# Fitting an antibody to the ribonuclease P protein component

How does an antibody grip a surface where acids, bases and aromatic rings lie side by side? This site on the ribonuclease P protein component spreads all three across helices, strands and loops, so a charge that suits one residue may repel its neighbour.

Target sequence: MKLCITSLKNQKEFELINKLGEKFYERYFILVIAKKLPKIFLESKYNTFLGIKVSRKLNKKAVVRNKIKRRIRHLMRIIVNDSNFKAIKFAIIIIPKKGFEEINFSHLQYELSKIILRNIY

Starting antibody Fv: VH: QVQLVQSGAEVKKPGASVKVSCKGSGYNFEYGHIHWVRQAPGQRLEWIGEINPQRGRTKYNQKFKGRVTLTVDISASTAYMELSSLRSEDTAVYYCARHYSSPSSDIWGQGTLVTVSS VL: DVVMTQSPLSLPVTPGEPASISCRSSQSLRFSIGIIFLNWYLQKPGQSPQLLIYGASLRASGVPDRFSGSGSGTDFTLKISRVEAEDVGVYYCMQDLRTPYTFGQGTKVEIK

Computed backbone of the complex, before any changes:
Amino acid sequence: MKLCITSLKNQKEFELINKLGEKFYERYFILVIAKKLPKIFLESKYNTFLGIKVSRKLNKKAVVRNKIKRRIRHLMRIIVNDSNFKAIKFAIIIIPKKGFEEINFSHLQYELSKIILRNIY
Amino acid sequence: QVQLVQSGAEVKKPGASVKVSCKGSGYNFEYGHIHWVRQAPGQRLEWIGEINPQRGRTKYNQKFKGRVTLTVDISASTAYMELSSLRSEDTAVYYCARHYSSPSSDIWGQGTLVTVSS
Amino acid sequence: DVVMTQSPLSLPVTPGEPASISCRSSQSLRFSIGIIFLNWYLQKPGQSPQLLIYGASLRASGVPDRFSGSGSGTDFTLKISRVEAEDVGVYYCMQDLRTPYTFGQGTKVEIK
Repeated sequence: MKLCITSLKNQKEFELINKLGEKFYERYFILVIAKKLPKIFLESKYNTFLGIKVSRKLNKKAVVRNKIKRRIRHLMRIIVNDSNFKAIKFAIIIIPKKGFEEINFSHLQYELSKIILRNIY
Repeated sequence: QVQLVQSGAEVKKPGASVKVSCKGSGYNFEYGHIHWVRQAPGQRLEWIGEINPQRGRTKYNQKFKGRVTLTVDISASTAYMELSSLRSEDTAVYYCARHYSSPSSDIWGQGTLVTVSS
Repeated sequence: DVVMTQSPLSLPVTPGEPASISCRSSQSLRFSIGIIFLNWYLQKPGQSPQLLIYGASLRASGVPDRFSGSGSGTDFTLKISRVEAEDVGVYYCMQDLRTPYTFGQGTKVEIK
């Protein structure tokens, strides 16, 4: 069991992961996944570094944007605590697109898990 | 709106090569894996391989290793499958496909019949 | 290679009645709790395959709720609660856990 997920801390970290990562353009979200991480991430006690970008163009109401962020954080905790995920350090940026909030949780969990698994292992 | 359109049917002799194209539209071609699958007459579907356009990363069914090459031309939004040293048993309909997530769906090309006969 | 075995291979049906198709894999398709790499496709006459079910039980976009999938590990079932005329074609199970990804033999569903 592991609860070693943390947020990307600043714009420099977002830019670094965006540059290093492989991008996945899906219908309702964009993912950037990086597994070859710079030393600052390798020295961290955390194994997963999560960035979330929810644009005002997606939804003007901050309450809705925060609900989306909470849903993504919850989902990522479930995924990375799965006992079959190895302790491989990786970073991920999740950028929801129009319609993201309407996705069934089970479908989203499966799709995110599959993309992460295929690109880390 | 999202489409994969494949090149037309081909007739080839044994020993020749064939190159099938798969043009994508309605999405950013660079950011999606393309899979290739074939179906010989009366047979099950058979996975040939996949390519990730961003990194040029390929995975091949070992059955075809050495005879199949998957490539992409991002500027033309087109993927290619080239199969060499053709045999009569390579006669099949060849499909390209792309998976979309959330909600999940597949987009398949219309298929390309490749006939290998002497 | 992971071998996928379907039964029956031919399934004549009467419209309005239920249908059930089984698929067995030679290896477990479970990666983790709730993540299973088993998919169902329908190939209608003269058409490309279309995805019906993924993750053993998740319906793909636009698929009617009369289609349902179940199973875990190595044994899987596709059910059609009430068959309609447009449901005719060949159904394939497919695993995408281990390369090469492999399909079952197909189950031909036709109106009797």

All structures and outcomes here are computed predictions about the interface, not measurements. H: and L: mark the antibody's heavy and light chains, each numbered sequentially; unprefixed residues belong to the target. Each variant is built on and compared with the baseline, the best design so far.

## CDR-H3 and the light-chain face

Q: What follows from combining H:p.Arg98Gly, L:p.Phe31Tyr and L:p.Leu58Asp?

A: The variant is predicted to bind far worse and is dropped. In the baseline, L:Phe31 rests against Asn84, Phe85 and Leu117, L:Leu58 meets His107, and H:Arg98 grazes Tyr25. The variant cannot be placed reliably on the target, so its contacts offer no explanation.

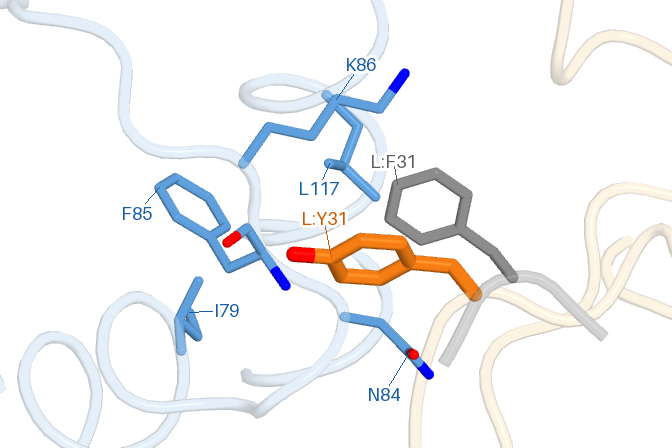
L:p.Phe31Tyr near Asn84, Phe85 and Leu117, with the old side chain gray, the new orange and target residues blue. Each close-up shows one of several predicted models, with close polar atoms joined by dashes; some don't hold up in repeat predictions, and the text doesn't count them.

Q: What about H:p.Tyr100Asp alone?

A: It comes out ahead in the prediction and becomes the baseline. The tyrosine only brushes Glu26 and Glu111, and the aspartate finds no lasting partner. The benefit may be indirect: H:Ser104 gains a hydrogen bond to His107, and L:Arg30 a salt bridge to Asp82.

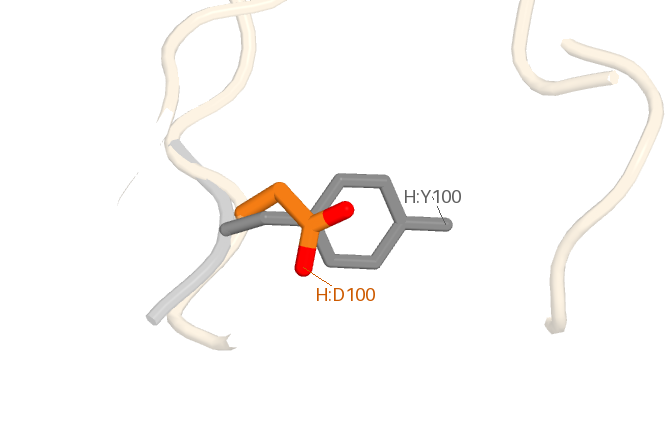
H:p.Tyr100Asp, with no target residue close enough to draw.

## The strands and neighbouring helix

Q: How do the charge changes H:p.Glu30Arg, H:p.Arg55Glu and H:p.Ser104Glu fare?

A: Predicted binding is about level, so the baseline stays. H:Glu55 forfeits the arginine's salt bridge to Glu22, while H:Glu104 trades hydrogen bonds to His107 and Glu111 for a salt bridge to Arg27. These may offset each other. Neither residue at H:30 holds a steady contact.

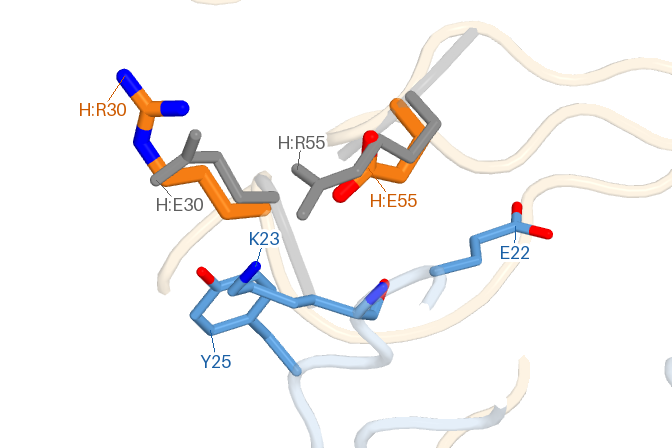
H:p.Arg55Glu and H:p.Glu30Arg with Glu22, Lys23 and Tyr25.

Q: And H:p.Arg55Trp, H:p.Ser101Leu and L:p.Ile35Ser?

A: The prediction hardly moves, and none is kept. H:Trp55 lies against Glu22 and Phe24, without the salt bridge. H:Leu101 reaches Glu26 and Ile115 but loses a backbone hydrogen bond to His107. L:Ser35 replaces packing against Gln109 and Ser113 with a hydrogen bond to Ser113.

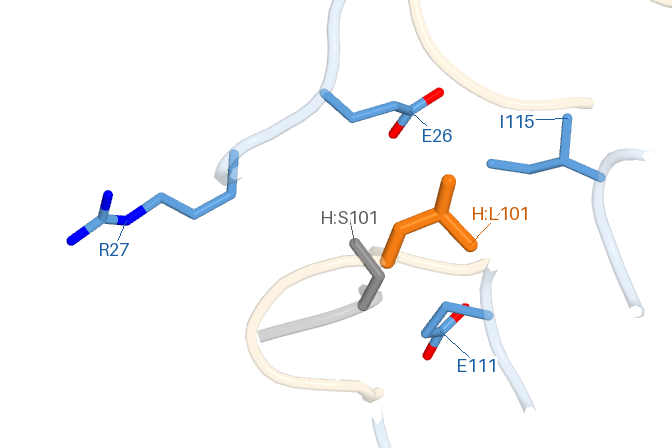
H:p.Ser101Leu among Glu26, Arg27, Glu111 and Ile115.

Q: What comes of H:p.Asn52Leu, H:p.His99Tyr, L:p.Tyr54Phe and L:p.Arg98Leu?

A: They roughly tie with the baseline in the prediction and are set aside. Hydrogen bonds from H:His99 to Glu111 and L:Tyr54 to His107 disappear. Packing may compensate, as H:Leu52 meets Phe24 and L:Phe54 lies against His107 and Tyr110. L:Leu98 has no steady partner.

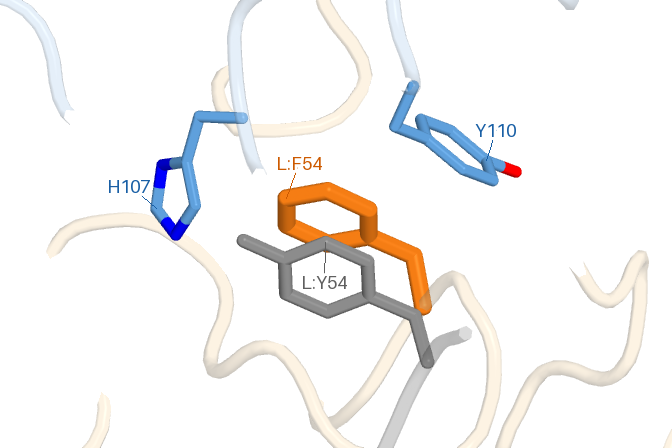
L:p.Tyr54Phe beside His107 and Tyr110.

## CDR-H1 and CDR-L1

Q: Where do H:p.Glu30Arg, H:p.Tyr31Asn, H:p.Ser104Glu and L:p.Ser32Asn lead?

A: This variant is predicted to bind better, and all four carry forward. The pose shifts: H:Asn31 touches Glu26 as well as Tyr25, and H:Gly32 forms a backbone-to-backbone hydrogen bond with Tyr25. H:Glu104 bonds to Tyr28 instead of His107 and Glu111, while H:Arg30 and L:Asn32 only skim the target. The smaller residue at H:31 may let the backbones approach, but no variant isolates it.

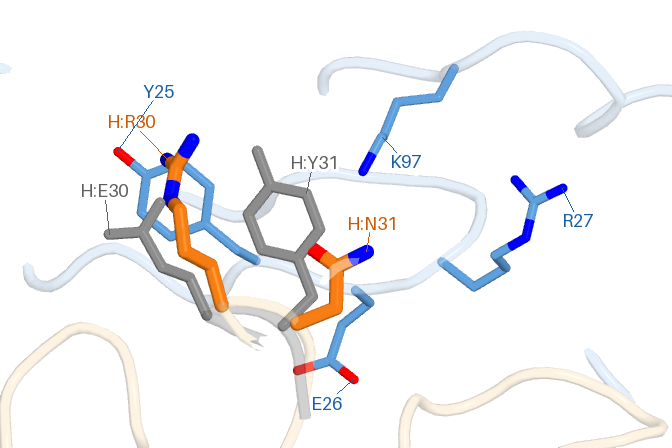
H:p.Tyr31Asn and H:p.Glu30Arg with Tyr25, Glu26, Arg27 and Lys97.

Q: What does trimming a carbon with L:p.Ile35Val do?

A: Predicted binding is much the same, so isoleucine stays. Valine preserves the packing against Tyr110 and Ser113 and adds Gln109, suggesting that either branched side chain fits this helix face.

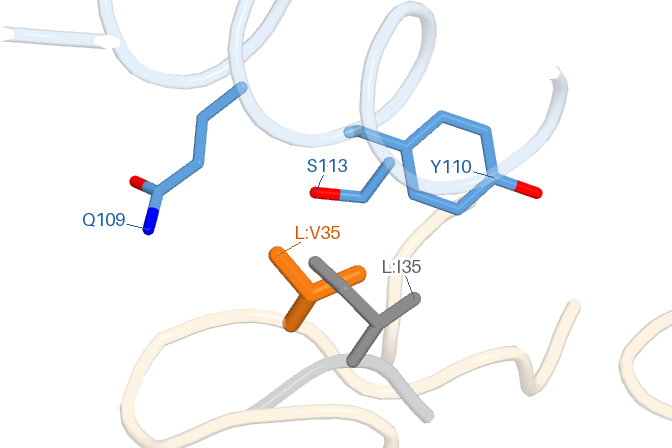
L:p.Ile35Val beside Gln109, Tyr110 and Ser113.

## The Arg27 loop and the helix face

Q: What happens with H:p.Ser105Asp?

A: It comes out far behind in the prediction and is discarded. Unlike the unengaged serine, the aspartate forms a salt bridge with Arg27. However, H:Asp100 now sits near the like-charged Glu26, and the H:Gly32 bond to Tyr25 is lost. Those costs plausibly outweigh the new pairing.

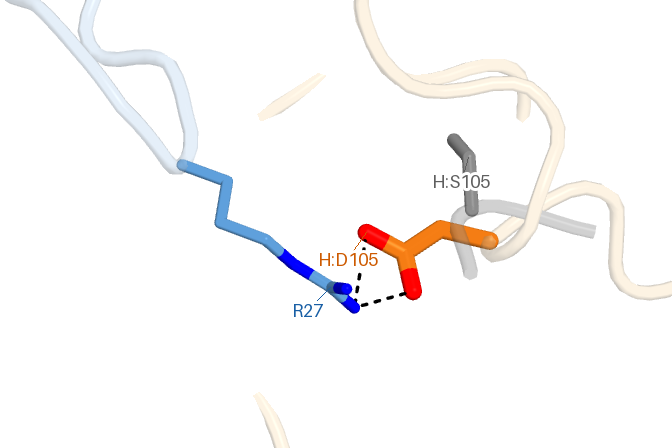
H:p.Ser105Asp with Arg27.

Q: How about H:p.Asn31Ile, L:p.Ile35Tyr and L:p.Asp96Trp?

A: Predicted binding is far worse, and the baseline stands. There, H:Asn31 meets Tyr25 and Glu26, L:Ile35 meets Tyr110 and Ser113, and L:Asp96 pairs with Lys114 and Arg118. Losing that acid or adding bulk could hurt, but no trustworthy arrangement of the variant emerges to tell us.

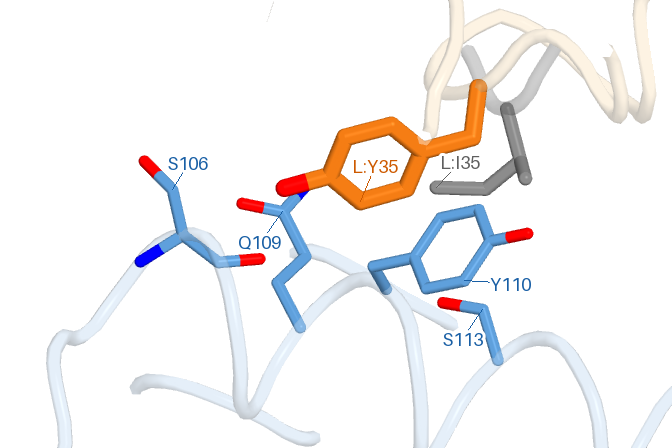
L:p.Ile35Tyr, overlaid on the earlier pose, with Ser106, Gln109, Tyr110 and Ser113.

Q: What does L:p.Gly34Asp change?

A: The prediction stays about even, and glycine remains. Aspartate touches and hydrogen-bonds to Gln109, where glycine has no steady contact. Such a bond may merely replace one with water.

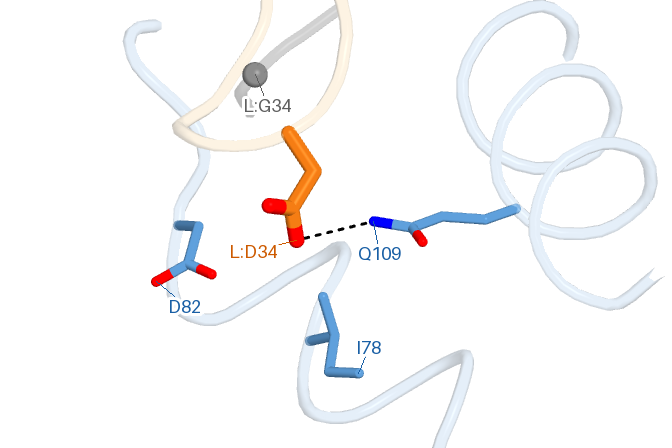
L:p.Gly34Asp with Ile78, Asp82 and Gln109.

Q: What results from H:p.Gly32Asp, H:p.Asp100Gly, H:p.Ser102Gly and H:p.Pro103Thr?

A: The set comes out behind in the prediction and is dropped. H:Asp32 brings negative charge near Glu26, and the backbone bonds from H:32 to Tyr25 and H:100 to Arg27 vanish. H:102 and H:103 both lose their packing against Tyr28. Adding glycines and removing proline may also loosen CDR-H3.

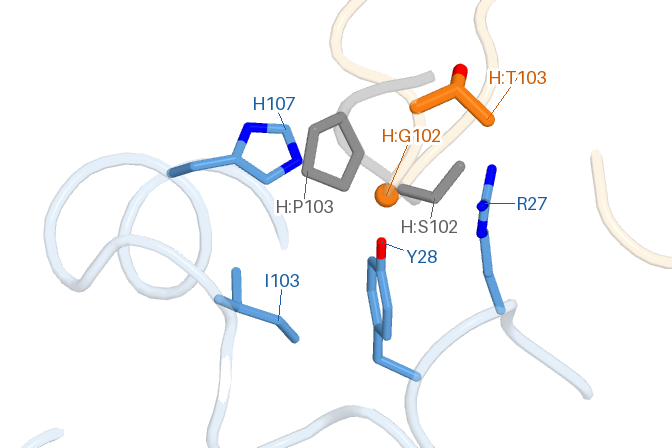
H:p.Pro103Thr and H:p.Ser102Gly with Arg27, Tyr28, Ile103 and His107.

Q: And H:p.Ser102Met by itself?

A: It is predicted to bind far worse, so serine stays. Methionine keeps contact with Tyr28 but loses Arg27, and the H:Asp100 backbone bond to Arg27 breaks. The longer side chain probably disturbs the close fit between the loops.

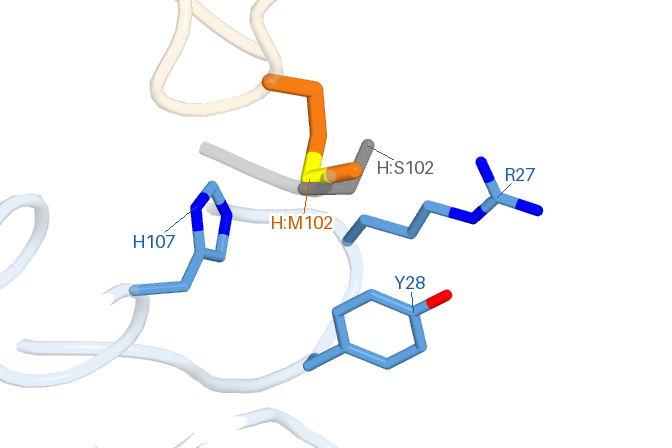
H:p.Ser102Met beside Arg27, Tyr28 and His107.

## From Phe85 across to Glu111

Q: How do L:p.Ile33Lys, L:p.Gly34Asp and L:p.Leu97Tyr fare together?

A: They come out ahead in the prediction and enter the baseline. L:Tyr97 settles against Phe85 and Leu117, which the leucine does not engage. L:Lys33 turns a glancing contact with Asp82 into a hydrogen bond through its own backbone, and L:Asp34 again bonds to Gln109. Elsewhere, H:Glu50 pairs with Arg118. Since L:p.Gly34Asp alone changes little, the gain probably needs at least one companion, perhaps the ring covering that hydrophobic patch.

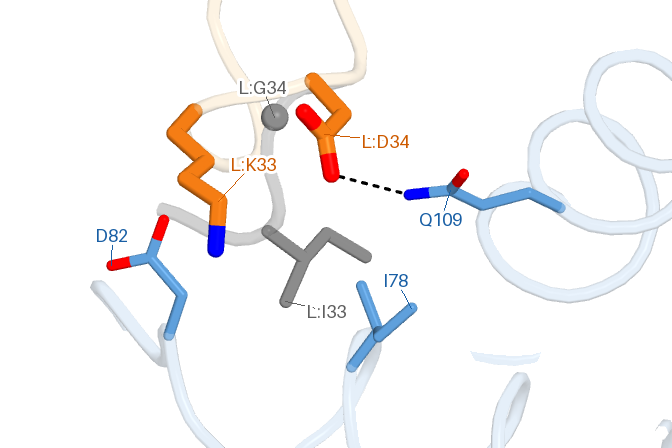
L:p.Ile33Lys and L:p.Gly34Asp with Ile78, Asp82 and Gln109.

Q: What of H:p.Lys59Tyr, L:p.Ile36Tyr and L:p.Tyr54Asp?

A: The prediction puts them far behind, and none is kept. L:Asp54 loses the tyrosine's hydrogen bond and packing with His107 and sits near Glu111, where repulsion is a likely cost. H:Tyr59 bonds to Asn119 instead of the Arg118 backbone, while L:36 only grazes Tyr110 either way.

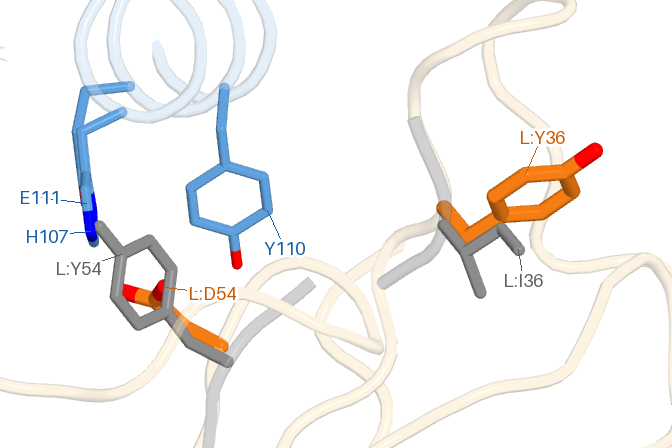
L:p.Tyr54Asp and L:p.Ile36Tyr with His107, Tyr110 and Glu111.

Q: What follows from H:p.Gly32Arg, H:p.His33Trp, H:p.Ser101Arg and L:p.Tyr54Leu?

A: Binding is predicted to be far worse, leaving the baseline in place. H:Arg101 gains a salt bridge to Glu26, but H:Trp33 loses the hydrogen bond to Arg118 and L:Leu54 lets go of His107. H:Arg32 still bonds to Tyr25, though no longer backbone to backbone, and H:Asp100 loses its bond to Arg27. Added bulk may be unseating the heavy-chain loops.

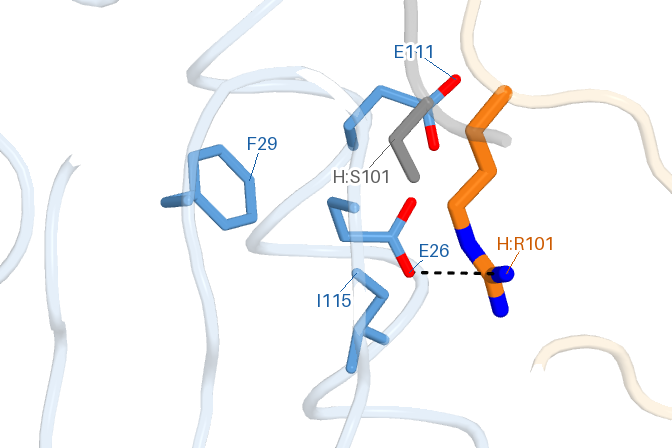
H:p.Ser101Arg among Glu26, Phe29, Glu111 and Ile115.

## The whole interface

The best design is predicted to bind far better than the start, with a confidently modelled interface. It carries H:p.Glu30Arg, H:p.Tyr31Asn, H:p.Tyr100Asp, H:p.Ser104Glu, L:p.Ser32Asn, L:p.Ile33Lys, L:p.Gly34Asp and L:p.Leu97Tyr.

Final sequence: VH: QVQLVQSGAEVKKPGASVKVSCKGSGYNFRNGHIHWVRQAPGQRLEWIGEINPQRGRTKYNQKFKGRVTLTVDISASTAYMELSSLRSEDTAVYYCARHDSSPESDIWGQGTLVTVSS VL: DVVMTQSPLSLPVTPGEPASISCRSSQSLRFNKDIIFLNWYLQKPGQSPQLLIYGASLRASGVPDRFSGSGSGTDFTLKISRVEAEDVGVYYCMQDYRTPYTFGQGTKVEIK

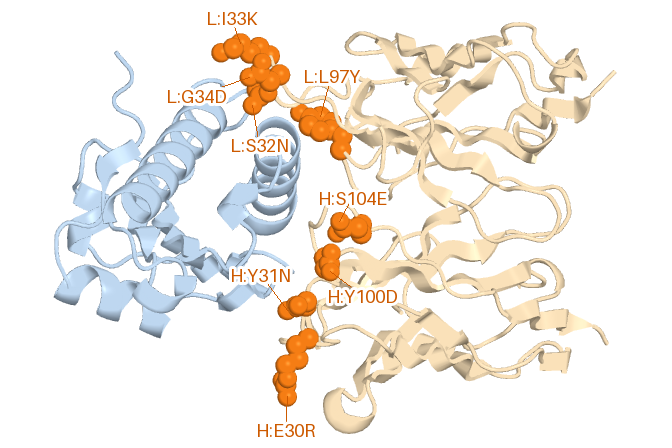
The final complex, with the target pale blue, the binder pale orange and mutated side chains as orange spheres.

Along Tyr25 to Tyr28, the predictions favor compact residues: H:Gly32 and H:Asp100 pairing backbone to backbone, with H:Asn31, H:Ser102 and H:Pro103 fitting closely. On the light chain they favor aromatic rings, with L:Phe31 and L:Tyr97 over Phe85 and Leu117, L:Phe37 along the helix, and L:Tyr54 against His107 and Tyr110. Charges are matched by L:Asp96 at Lys114, H:Glu50 at Arg118 and H:Arg57 at Glu22.

The predictions disfavor methionine at H:102 and aspartate at H:105. Less certainly, because these come with other mutations, they also disfavor replacing H:Gly32 or removing the ring at L:54. A new salt bridge appears to be a poor trade when the backbone pairing is lost with it.